# Fitting an antibody to the helices and loops of an XRE-family regulator

This site posed a problem of mixed chemistry: basic and acidic side chains lay close together, interspersed with hydrophobic residues and exposed loop backbone. The target was an XRE-family transcriptional regulator from Pseudomonadota, possibly just one domain of it, and the binder was an antibody Fv. Every structure and outcome here was predicted by a model, and none was measured.

Target: MKNKRRSFGKILRQIRVQSGFTQEALGLESGIDRSYISLIERGESSPTLDTILQLCTALDISLSYLAAKYESEMQQE

Starting Fv: VH: EVQLVESGGGLVQPGGSLRLSCVASGFTFSEYFGNWVRQAPGKGLEWLSYIRYGSGSTYYADSVKGRFTISRDNAKNSMYLQMNSLRAEDTAVYYCVRKFATTDPDDELHFFDSWGQGTLVTVSS VL: DIVMTQSPLSLPVTPGEPASISCRSSQSLLDDGRNLLDWYLQKPGQSPQLLIYLASNRASGVPDRFSGSGSGTDFTLKISRVEAEDVGVYYCMQSLLHLTFGQGTRLEIK

Folding the sequences together gives this model.
């Protein structure tokens, strides 16, 4: 649980930063509260599927791309 | 060498249209946010619009929303600003600006790192 | 939109003297532990150039007489000893959401 959240938070931050979004801007674009994005990136909260899909839409990425990045990060353990 | 070169400025009557172009060299423009910033004579800087990397989402300042359209042509390494329904207050030097692209997610930066020389648009009867 | 307010708008300075420029934002610019506030200088007849990023970091090639400080909503740019080449208009800019600039501060040699 904790390791899975940390890995997801890390890849979300990587993708957000590479997309040129601040947490504030991603929150506005996705409709997800900025403070929730911050918690997710720090590994302190686990996003719902609906949240993940909203983030993917805002970041202009596919769920499969996100999943591949996540699986790669998990393998570093 | 990173360069941005604007063109297409000129004199236009109120209510007219003009299309600005920005050609990038020394880097792949599609990997960056492209921005337009203007400066009216003797005035400050005003951000107008950006387009996300690739052919991504566009955003506009309220002062130009509905009248200006930003676009890019990745094959030509170029960005454009279509300006319609021009007004006297649109008279300005228009800059093409590149936003810094962070390569390390732990070093998140959002400043403008490259500016073109500017192209003058004059809206006058 | 995030409103950026600079003061003073005009700053005449004697060469060798210090200068200080204030920038205030309508909301906190702190995002993920970083203050998303940058400073630019536009010298006469030139395009703007980056001086300071993330409130306090000097850009490459910027002399150490330039320093930035502040956090949240209140930021300051200082020049410890103004030189003739420092004339121009100084702008703060927020990059938190839909980029906005301050009105500019015109630094002049008196």
């Amino acid at each position: 649980m904790k390791n899975k959240r940390r890995s997801f938070g890390k890849i979300l931050r990587q993708i957000r930063v590479q997309s040129g979004f601040t947490q504030e801007a991603l929150g506005l674009e996705s409709g997800i509260d900025r403070s929730y994005i911050s918690l997710i990136e720090r590994g302190e909260s686990s996003p719902t599927l609906d949240t993940i899909l909203q983030l993917c839409t805002a970041l202009d990425i596919s769920l499969s791309y996100l999943a591949a990045k996540y699986e790669s990060e998990m393998q570093q353990e | 060498e990173v360069q941005l070169v604007e063109s297409g400025g000129g004199l236009v009557q109120p209510g007219g249209s003009l299309r600005l172009s920005c050609v990038a060299s020394g880097f792949t423009f599609s990997e960056y946010f492209g921005n337009w910033v203007r400066q009216a004579p003797g005035k400050g800087l005003e951000w107008l619009s950006y387009i996300r990397y690739g052919s991504g989402s566009t955003y506009y300042a309220d002062s130009v929303k509905g009248r200006f359209t930003i676009s890019r042509d990745n094959a030509k390494n170029s960005m454009y600003l279509q300006m319609n329904s021009l007004r006297a207050e649109d008279t300005a030097v228009y800059y093409c600006v590149r936003k810094f692209a962070t390569t390390d997610p732990d070093d998140e930066l959002h400043f403008f790192d490259s500016w073109g020389q500017g192209t003058l648009v004059t809206v006058s009867s | 939109d995030i409103v950026m307010t600079q003061s003073p708008l005009s700053l005449p300075v004697t060469p060798g003297e210090p200068a200080s420029i204030s920038c205030r934002s309508s909301q906190s610019l702190l995002d993920d532990g970083r203050n998303l506030l940058d400073w630019y200088l536009q010298k006469p007849g030139q395009s703007p150039q980056l001086l300071i990023y993330l409130a306090s970091n000097r850009a490459s090639g910027v002399p150490d007489r330039f320093s930035g400080s502040g956090s949240g909503t209140d930021f300051t740019l200082k020049i410890s000893r103004v030189e003739a080449e420092d004339v121009g208009v100084y702008y703060c800019m927020q990059s938190l959401l839909h980029l906005t600039f301050g009105q500019g501060t015109r630094l002049e040699i008196k």

H: and L: mark the binder's heavy and light chains, numbered sequentially along each, while unprefixed residues belong to the target. Each step edited the current lead, initially the starting Fv, and was compared with it.

## Step 1: H:E108->L

Given this edit, the model expected improved binding, and the variant became the current lead. In CDR-H3, the glutamate had formed a salt bridge with R16 and rested against V17, whereas leucine made no lasting contact. L:D32 already paired with R16, so that bridge may have been redundant, though the gain remained unexplained.

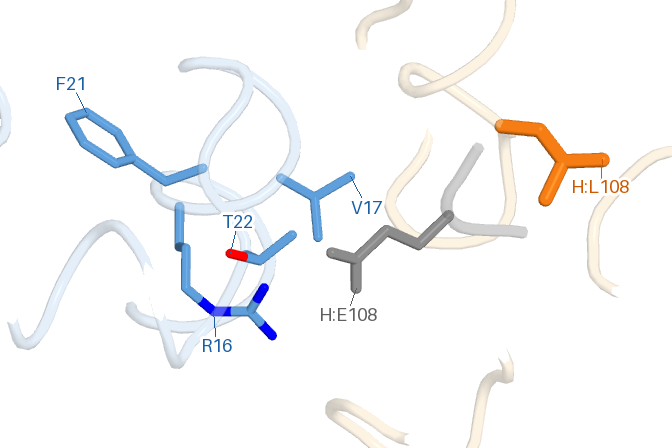
H:E108->L near R16, V17, F21 and T22, with the old side chain gray, the new one orange and target residues blue. Only one of the repeated predictions is pictured each time, with dashes for its possible hydrogen bonds; the text counts only contacts that most of the models share.

## Step 2: H:F29->S/H:R52->Y/H:T103->E

The binder bearing these edits was predicted to stick far worse than the current lead. In CDR-H2, tyrosine kept H:R52's contact with F21 and reached A25, but lost the hydrogen bond to the S19 backbone. H:E103 lost threonine's backbone bond to Q18, and position H:29 made no steady contact either way. The pose shifted, perhaps for want of those polar anchors.

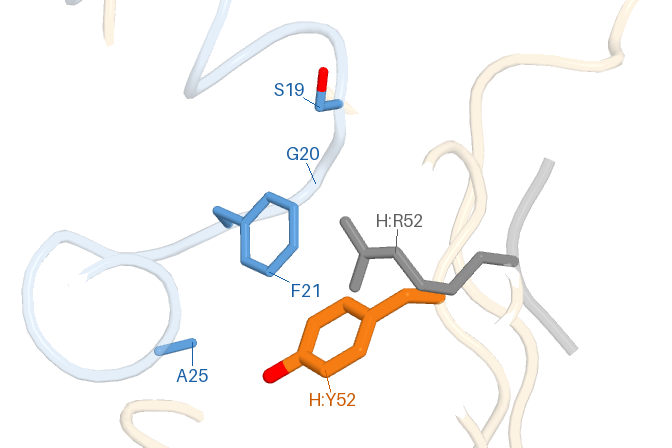
H:R52->Y with S19, G20, F21 and A25.

## Step 3: H:Y53->F/L:L30->T/L:D31->E

Think of this set as a predicted downgrade to binding. Without the hydroxyl, H:F53 still lay against Q18 and S19 but no longer hydrogen-bonded to their backbone. In CDR-L1, L:T30 lost a backbone bond to R34, L:E31 lost the salt bridge to it, and neighboring L:D32 let go of R16. Conservative substitutions had apparently disturbed a precise polar geometry.

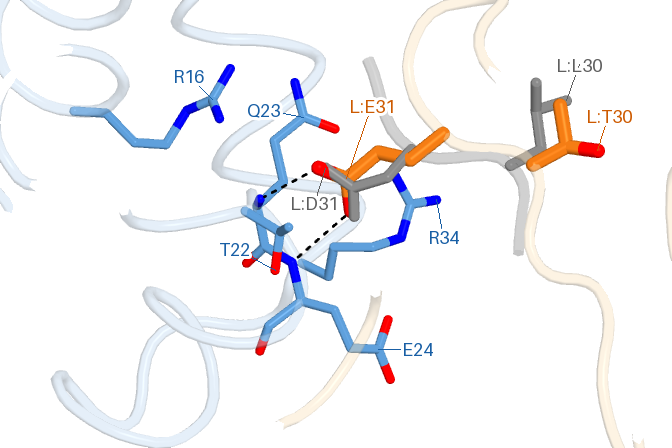
L:D31->E/L:L30->T with R16, T22, Q23, E24 and R34.

## Step 4: H:R52->Y/H:Y59->V/L:L36->I

Given these edits, the model expected greatly diminished binding and could not place the Fv reliably. H:R52 had held S19 and F21, H:Y59 had hydrogen-bonded to E29, and L:L36 had touched T22. Valine cannot supply that side-chain bond, though no single edit could be blamed.

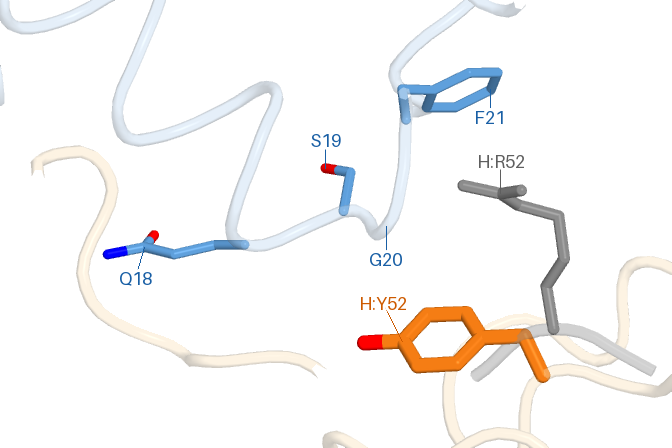
H:R52->Y laid onto the earlier pose, with Q18, S19, G20 and F21.

## Step 5: H:T103->L/L:D32->W

This binder was predicted to stick far worse than the current lead, with no dependable pose. H:T103 had made a backbone bond to Q18, and L:D32 had bridged R13 and R16. A bulky, neutral indole was probably a poor partner for those arginines.

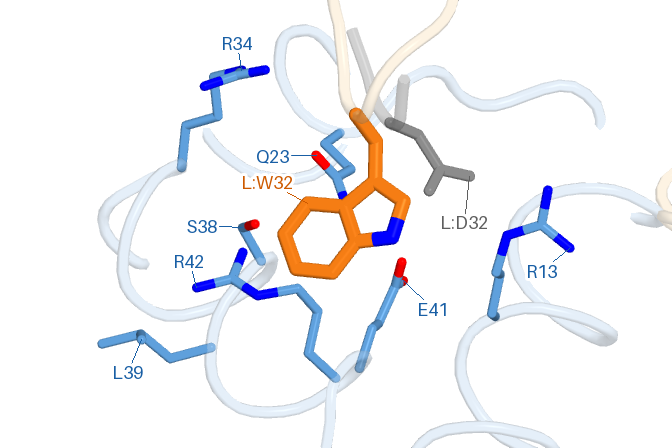
L:D32->W laid onto the earlier pose, with R13, Q23, R34, S38, L39, E41 and R42.

## Step 6: H:F33->D/L:L36->Y

This pair amounted to a large predicted downgrade, leaving the binding mode uncertain. H:F33, in CDR-H1, had covered G20, and L:L36 had met T22. Aspartate may have been costly because it put a charge where a flat ring had rested against glycine.

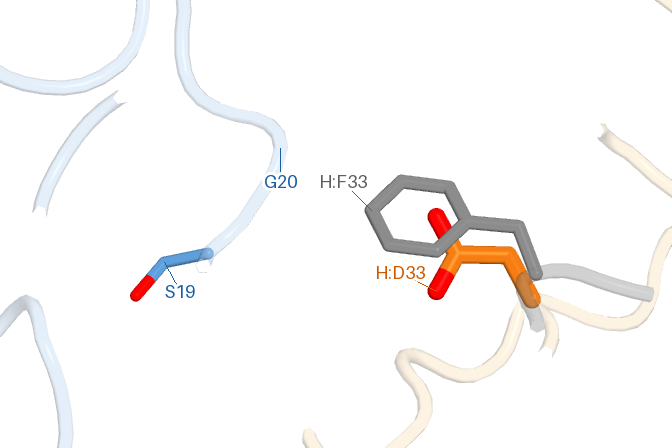
H:F33->D with S19 and G20.

## Step 7: H:G54->F/L:L36->V/L:L96->P

Given these edits, the model expected much weaker binding and settled on no convincing pose. H:G54 had made no steady contact, L:L36 had touched T22, and L:L96 in CDR-L3 had bonded to T22 through its backbone while contacting E24. Proline's constrained backbone could have distorted that arrangement.

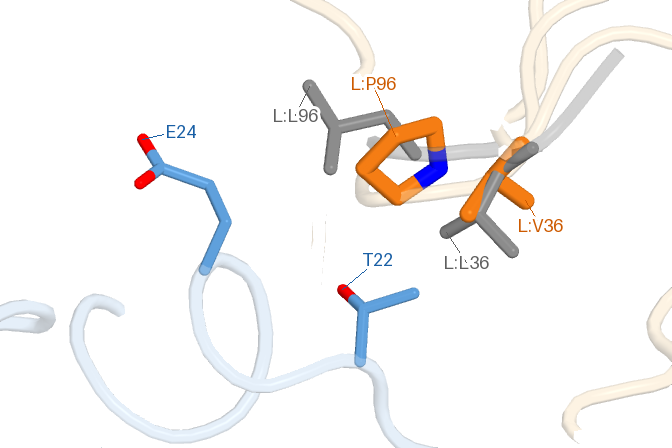
L:L96->P/L:L36->V with T22 and E24.

## Step 8: L:L96->F

The binder bearing this edit alone was predicted to stick far worse than the current lead. Its placement became unreliable, even though phenylalanine preserved both hydrophobicity and backbone chemistry. The space beside T22 and E24 probably suited leucine's shape better than a rigid ring.

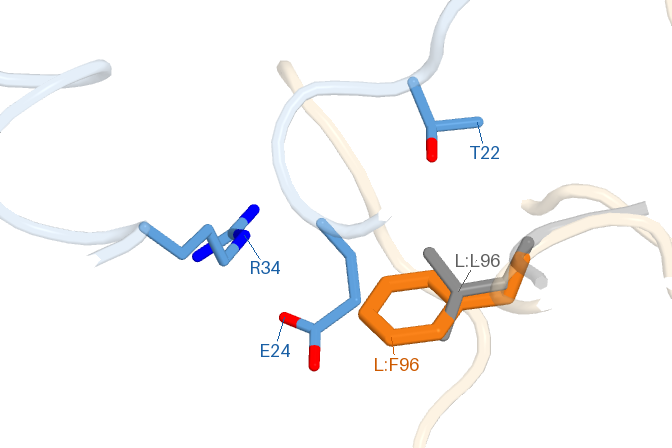
L:L96->F with T22, E24 and R34.

## Step 9: H:Y32->L/H:G54->K

Think of this pair as a predicted upgrade, which became the current lead. Neither old residue had steadily contacted the target, nor did H:L32, but H:K54 now grazed D60 and I61. The pose shifted, and H:Y53 released Q18. Lysine near acidic D60 was plausibly favorable, although so light a touch was a thin explanation.

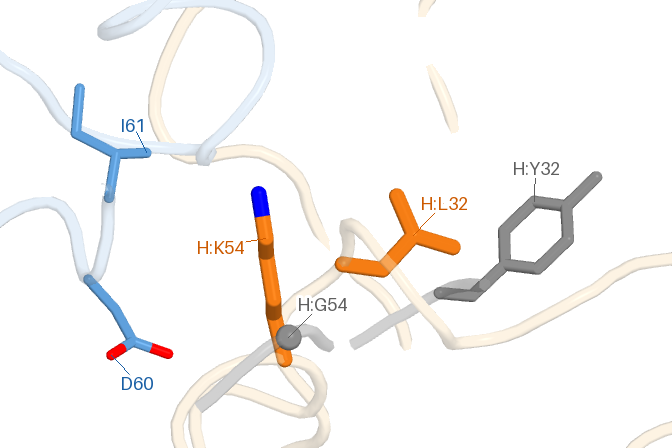
H:G54->K/H:Y32->L with D60 and I61.

## Step 10: H:D104->V/H:D107->Q/L:L96->H

Given these edits, the model expected sharply diminished binding. Neither CDR-H3 position held the target before or after. L:H96 kept the backbone bond to T22 and the E24 contact, but lost leucine's packing against T22. A ring there was again suspect, though removing the aspartates could also have reshaped CDR-H3.

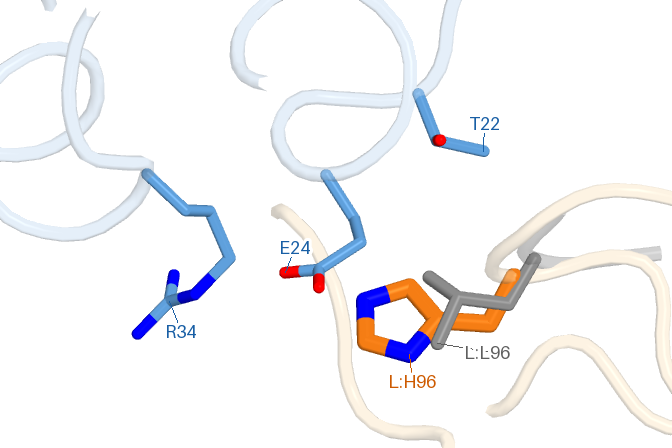
L:L96->H with T22, E24 and R34.

## Step 11: H:E31->D/L:L36->Y/L:H98->F

This binder was predicted to stick better than the current lead, and replaced it. Position H:31 stayed out of contact, while L:Y36 met T22 as leucine had. Unlike histidine, L:F98 reached L28, and H:Y59 joined it there. Covering this hydrophobic residue was a plausible source of the gain. The tolerance of L:Y36 also pointed toward H:F33->D as the problem in step 6.

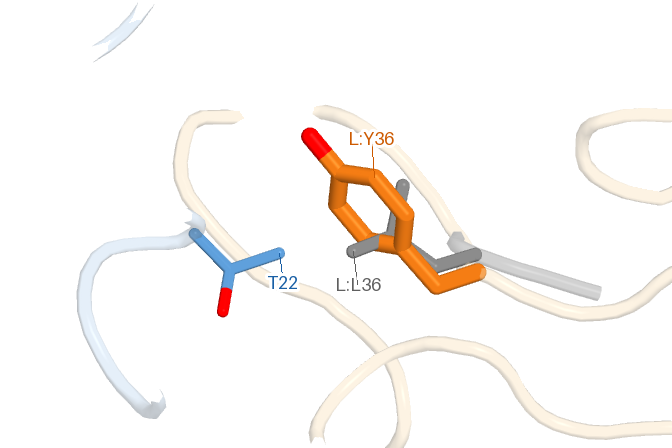
L:L36->Y with T22.

## Step 12: L:F98->Y

Think of this as a roughly neutral edit for predicted binding, which left the current lead in place. Both rings lay against L28, suggesting that the aromatic surface did the work and the hydroxyl added little.

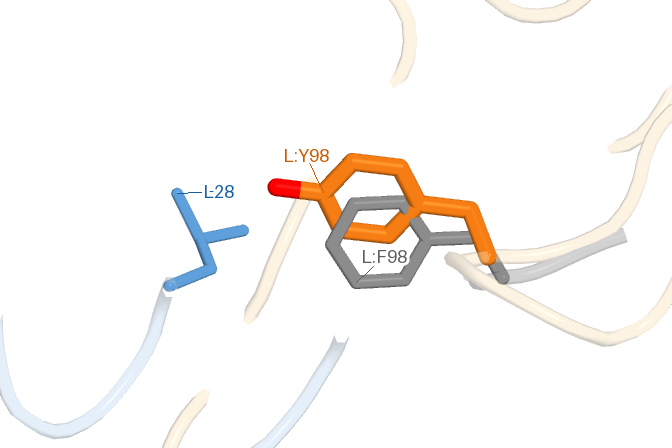
L:F98->Y with L28.

## Step 13: H:A101->L/H:F111->P/H:D113->F

Given these CDR-H3 edits, the model expected improved binding, and all were carried forward. H:L101 reached Q18, which alanine had not, while the other two positions stayed off the target. H:R52 and H:K99 gained hydrogen bonds to the backbones of L59 and G20, respectively. Extra packing or a reshaped loop could each have contributed.

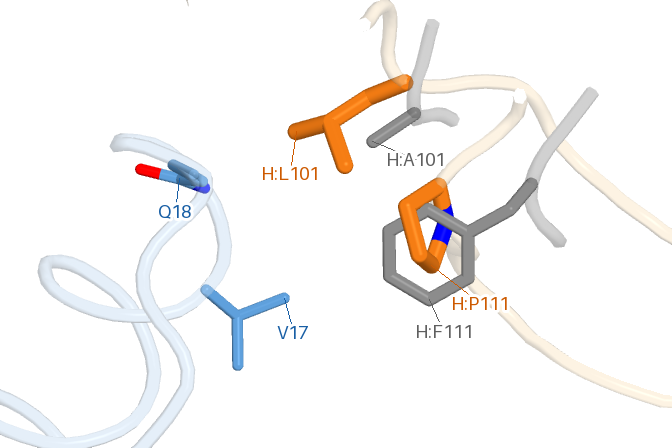
H:A101->L/H:F111->P with V17 and Q18.

## Step 14: H:L101->P/L:D32->L/L:L97->F

This binder was predicted to stick far worse than the current lead, and no trustworthy pose emerged. H:L101 had contacted Q18, L:D32 had paired with R13 and R16, and L:L97 had nestled against E24, A25 and L28. Losing the carboxylate was a likely cost, as in step 5, but again was not tested alone.

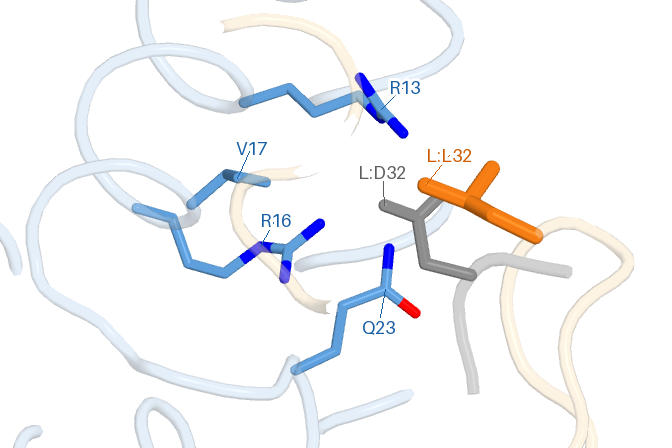
L:D32->L laid onto the earlier pose, with R13, R16, V17 and Q23.

## Step 15: H:F33->R/L:D31->E/L:D32->E

These edits added up to a large predicted downgrade. H:R33 traded phenylalanine's packing against G20 and F21 for a bond to the S19 backbone. L:E32 retained the arginine bridges and L:E31 added one to R16, but H:R52 lost L59 and H:Y59 lost L28. Added polar contacts apparently could not replace the lost fit.

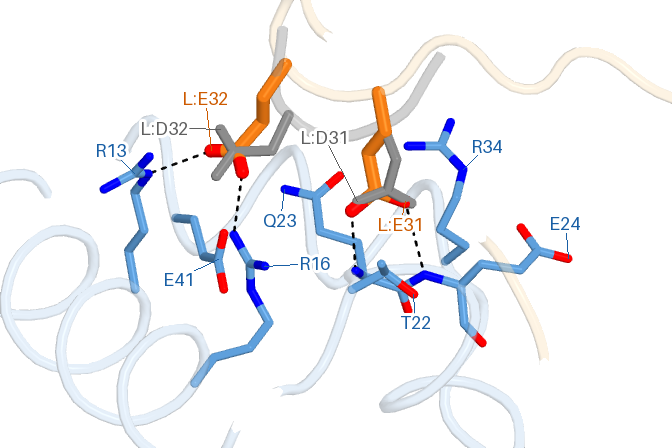
L:D31->E/L:D32->E with R13, R16, T22, Q23, E24, R34 and E41.

## Step 16: H:Y59->K/L:Q27->R/L:Y36->Q

Given these edits, the model expected essentially unaltered binding, so the current lead stayed. H:K59 only brushed L28 and E29, giving up tyrosine's packing and hydrogen bond. L:R27 turned a glancing contact with E24 into a salt bridge but approached the like-charged R34, while L:Q36 kept T22. Gains and losses may have cancelled.

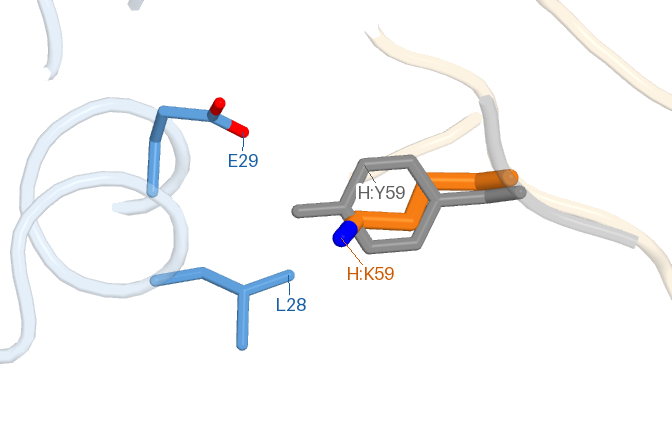
H:Y59->K with L28 and E29.

## The resulting design

The best design came from step 13 and also carried the edits of steps 1, 9 and 11. It was predicted to bind far better than the starting Fv, with a confidently modelled interface.

Final Fv: VH: EVQLVESGGGLVQPGGSLRLSCVASGFTFSDLFGNWVRQAPGKGLEWLSYIRYKSGSTYYADSVKGRFTISRDNAKNSMYLQMNSLRAEDTAVYYCVRKFLTTDPDDLLHPFFSWGQGTLVTVSS VL: DIVMTQSPLSLPVTPGEPASISCRSSQSLLDDGRNYLDWYLQKPGQSPQLLIYLASNRASGVPDRFSGSGSGTDFTLKISRVEAEDVGVYYCMQSLLFLTFGQGTRLEIK

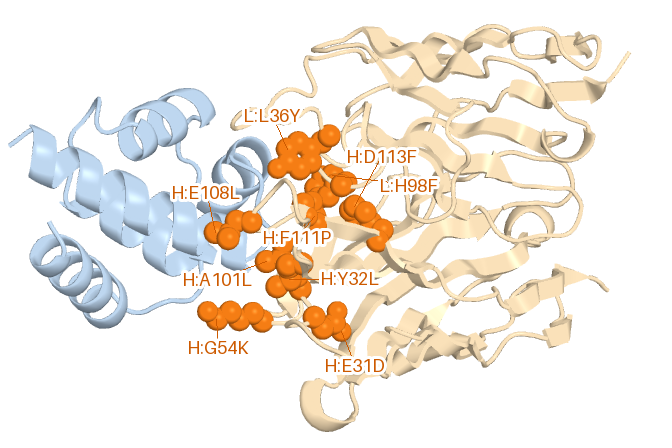
The final complex, with the target pale blue, the binder pale orange and side chains differing from the start as orange spheres.

## What this target wants

The predictions favored a close fit around the G20–T22 loop: phenylalanine at H:33 over G20 and F21, lysine at H:99 bonding to the G20 backbone, and leucine at L:96 against T22 and E24. Beside these, the preferred design used aspartate at L:31 for the Q23 and E24 backbone, and at L:32 for R13 and R16. Basic H:R52 and H:K54 addressed the A58–D60 backbone.

Nonpolar contacts completed the interface, with H:L101 on Q18 and with L:L97, H:Y59 and either phenylalanine or tyrosine at L:98 around L28. Position L:36 appeared to accept leucine, tyrosine or glutamine.

The clearest thing to avoid was phenylalanine at L:96. With less certainty, because the edits came in groups, the predictions also disfavored histidine or proline there, charge at H:33, tyrosine at H:52, glutamate at L:31 and replacing the aspartate at L:32. Extra salt bridges did not reliably improve predicted binding.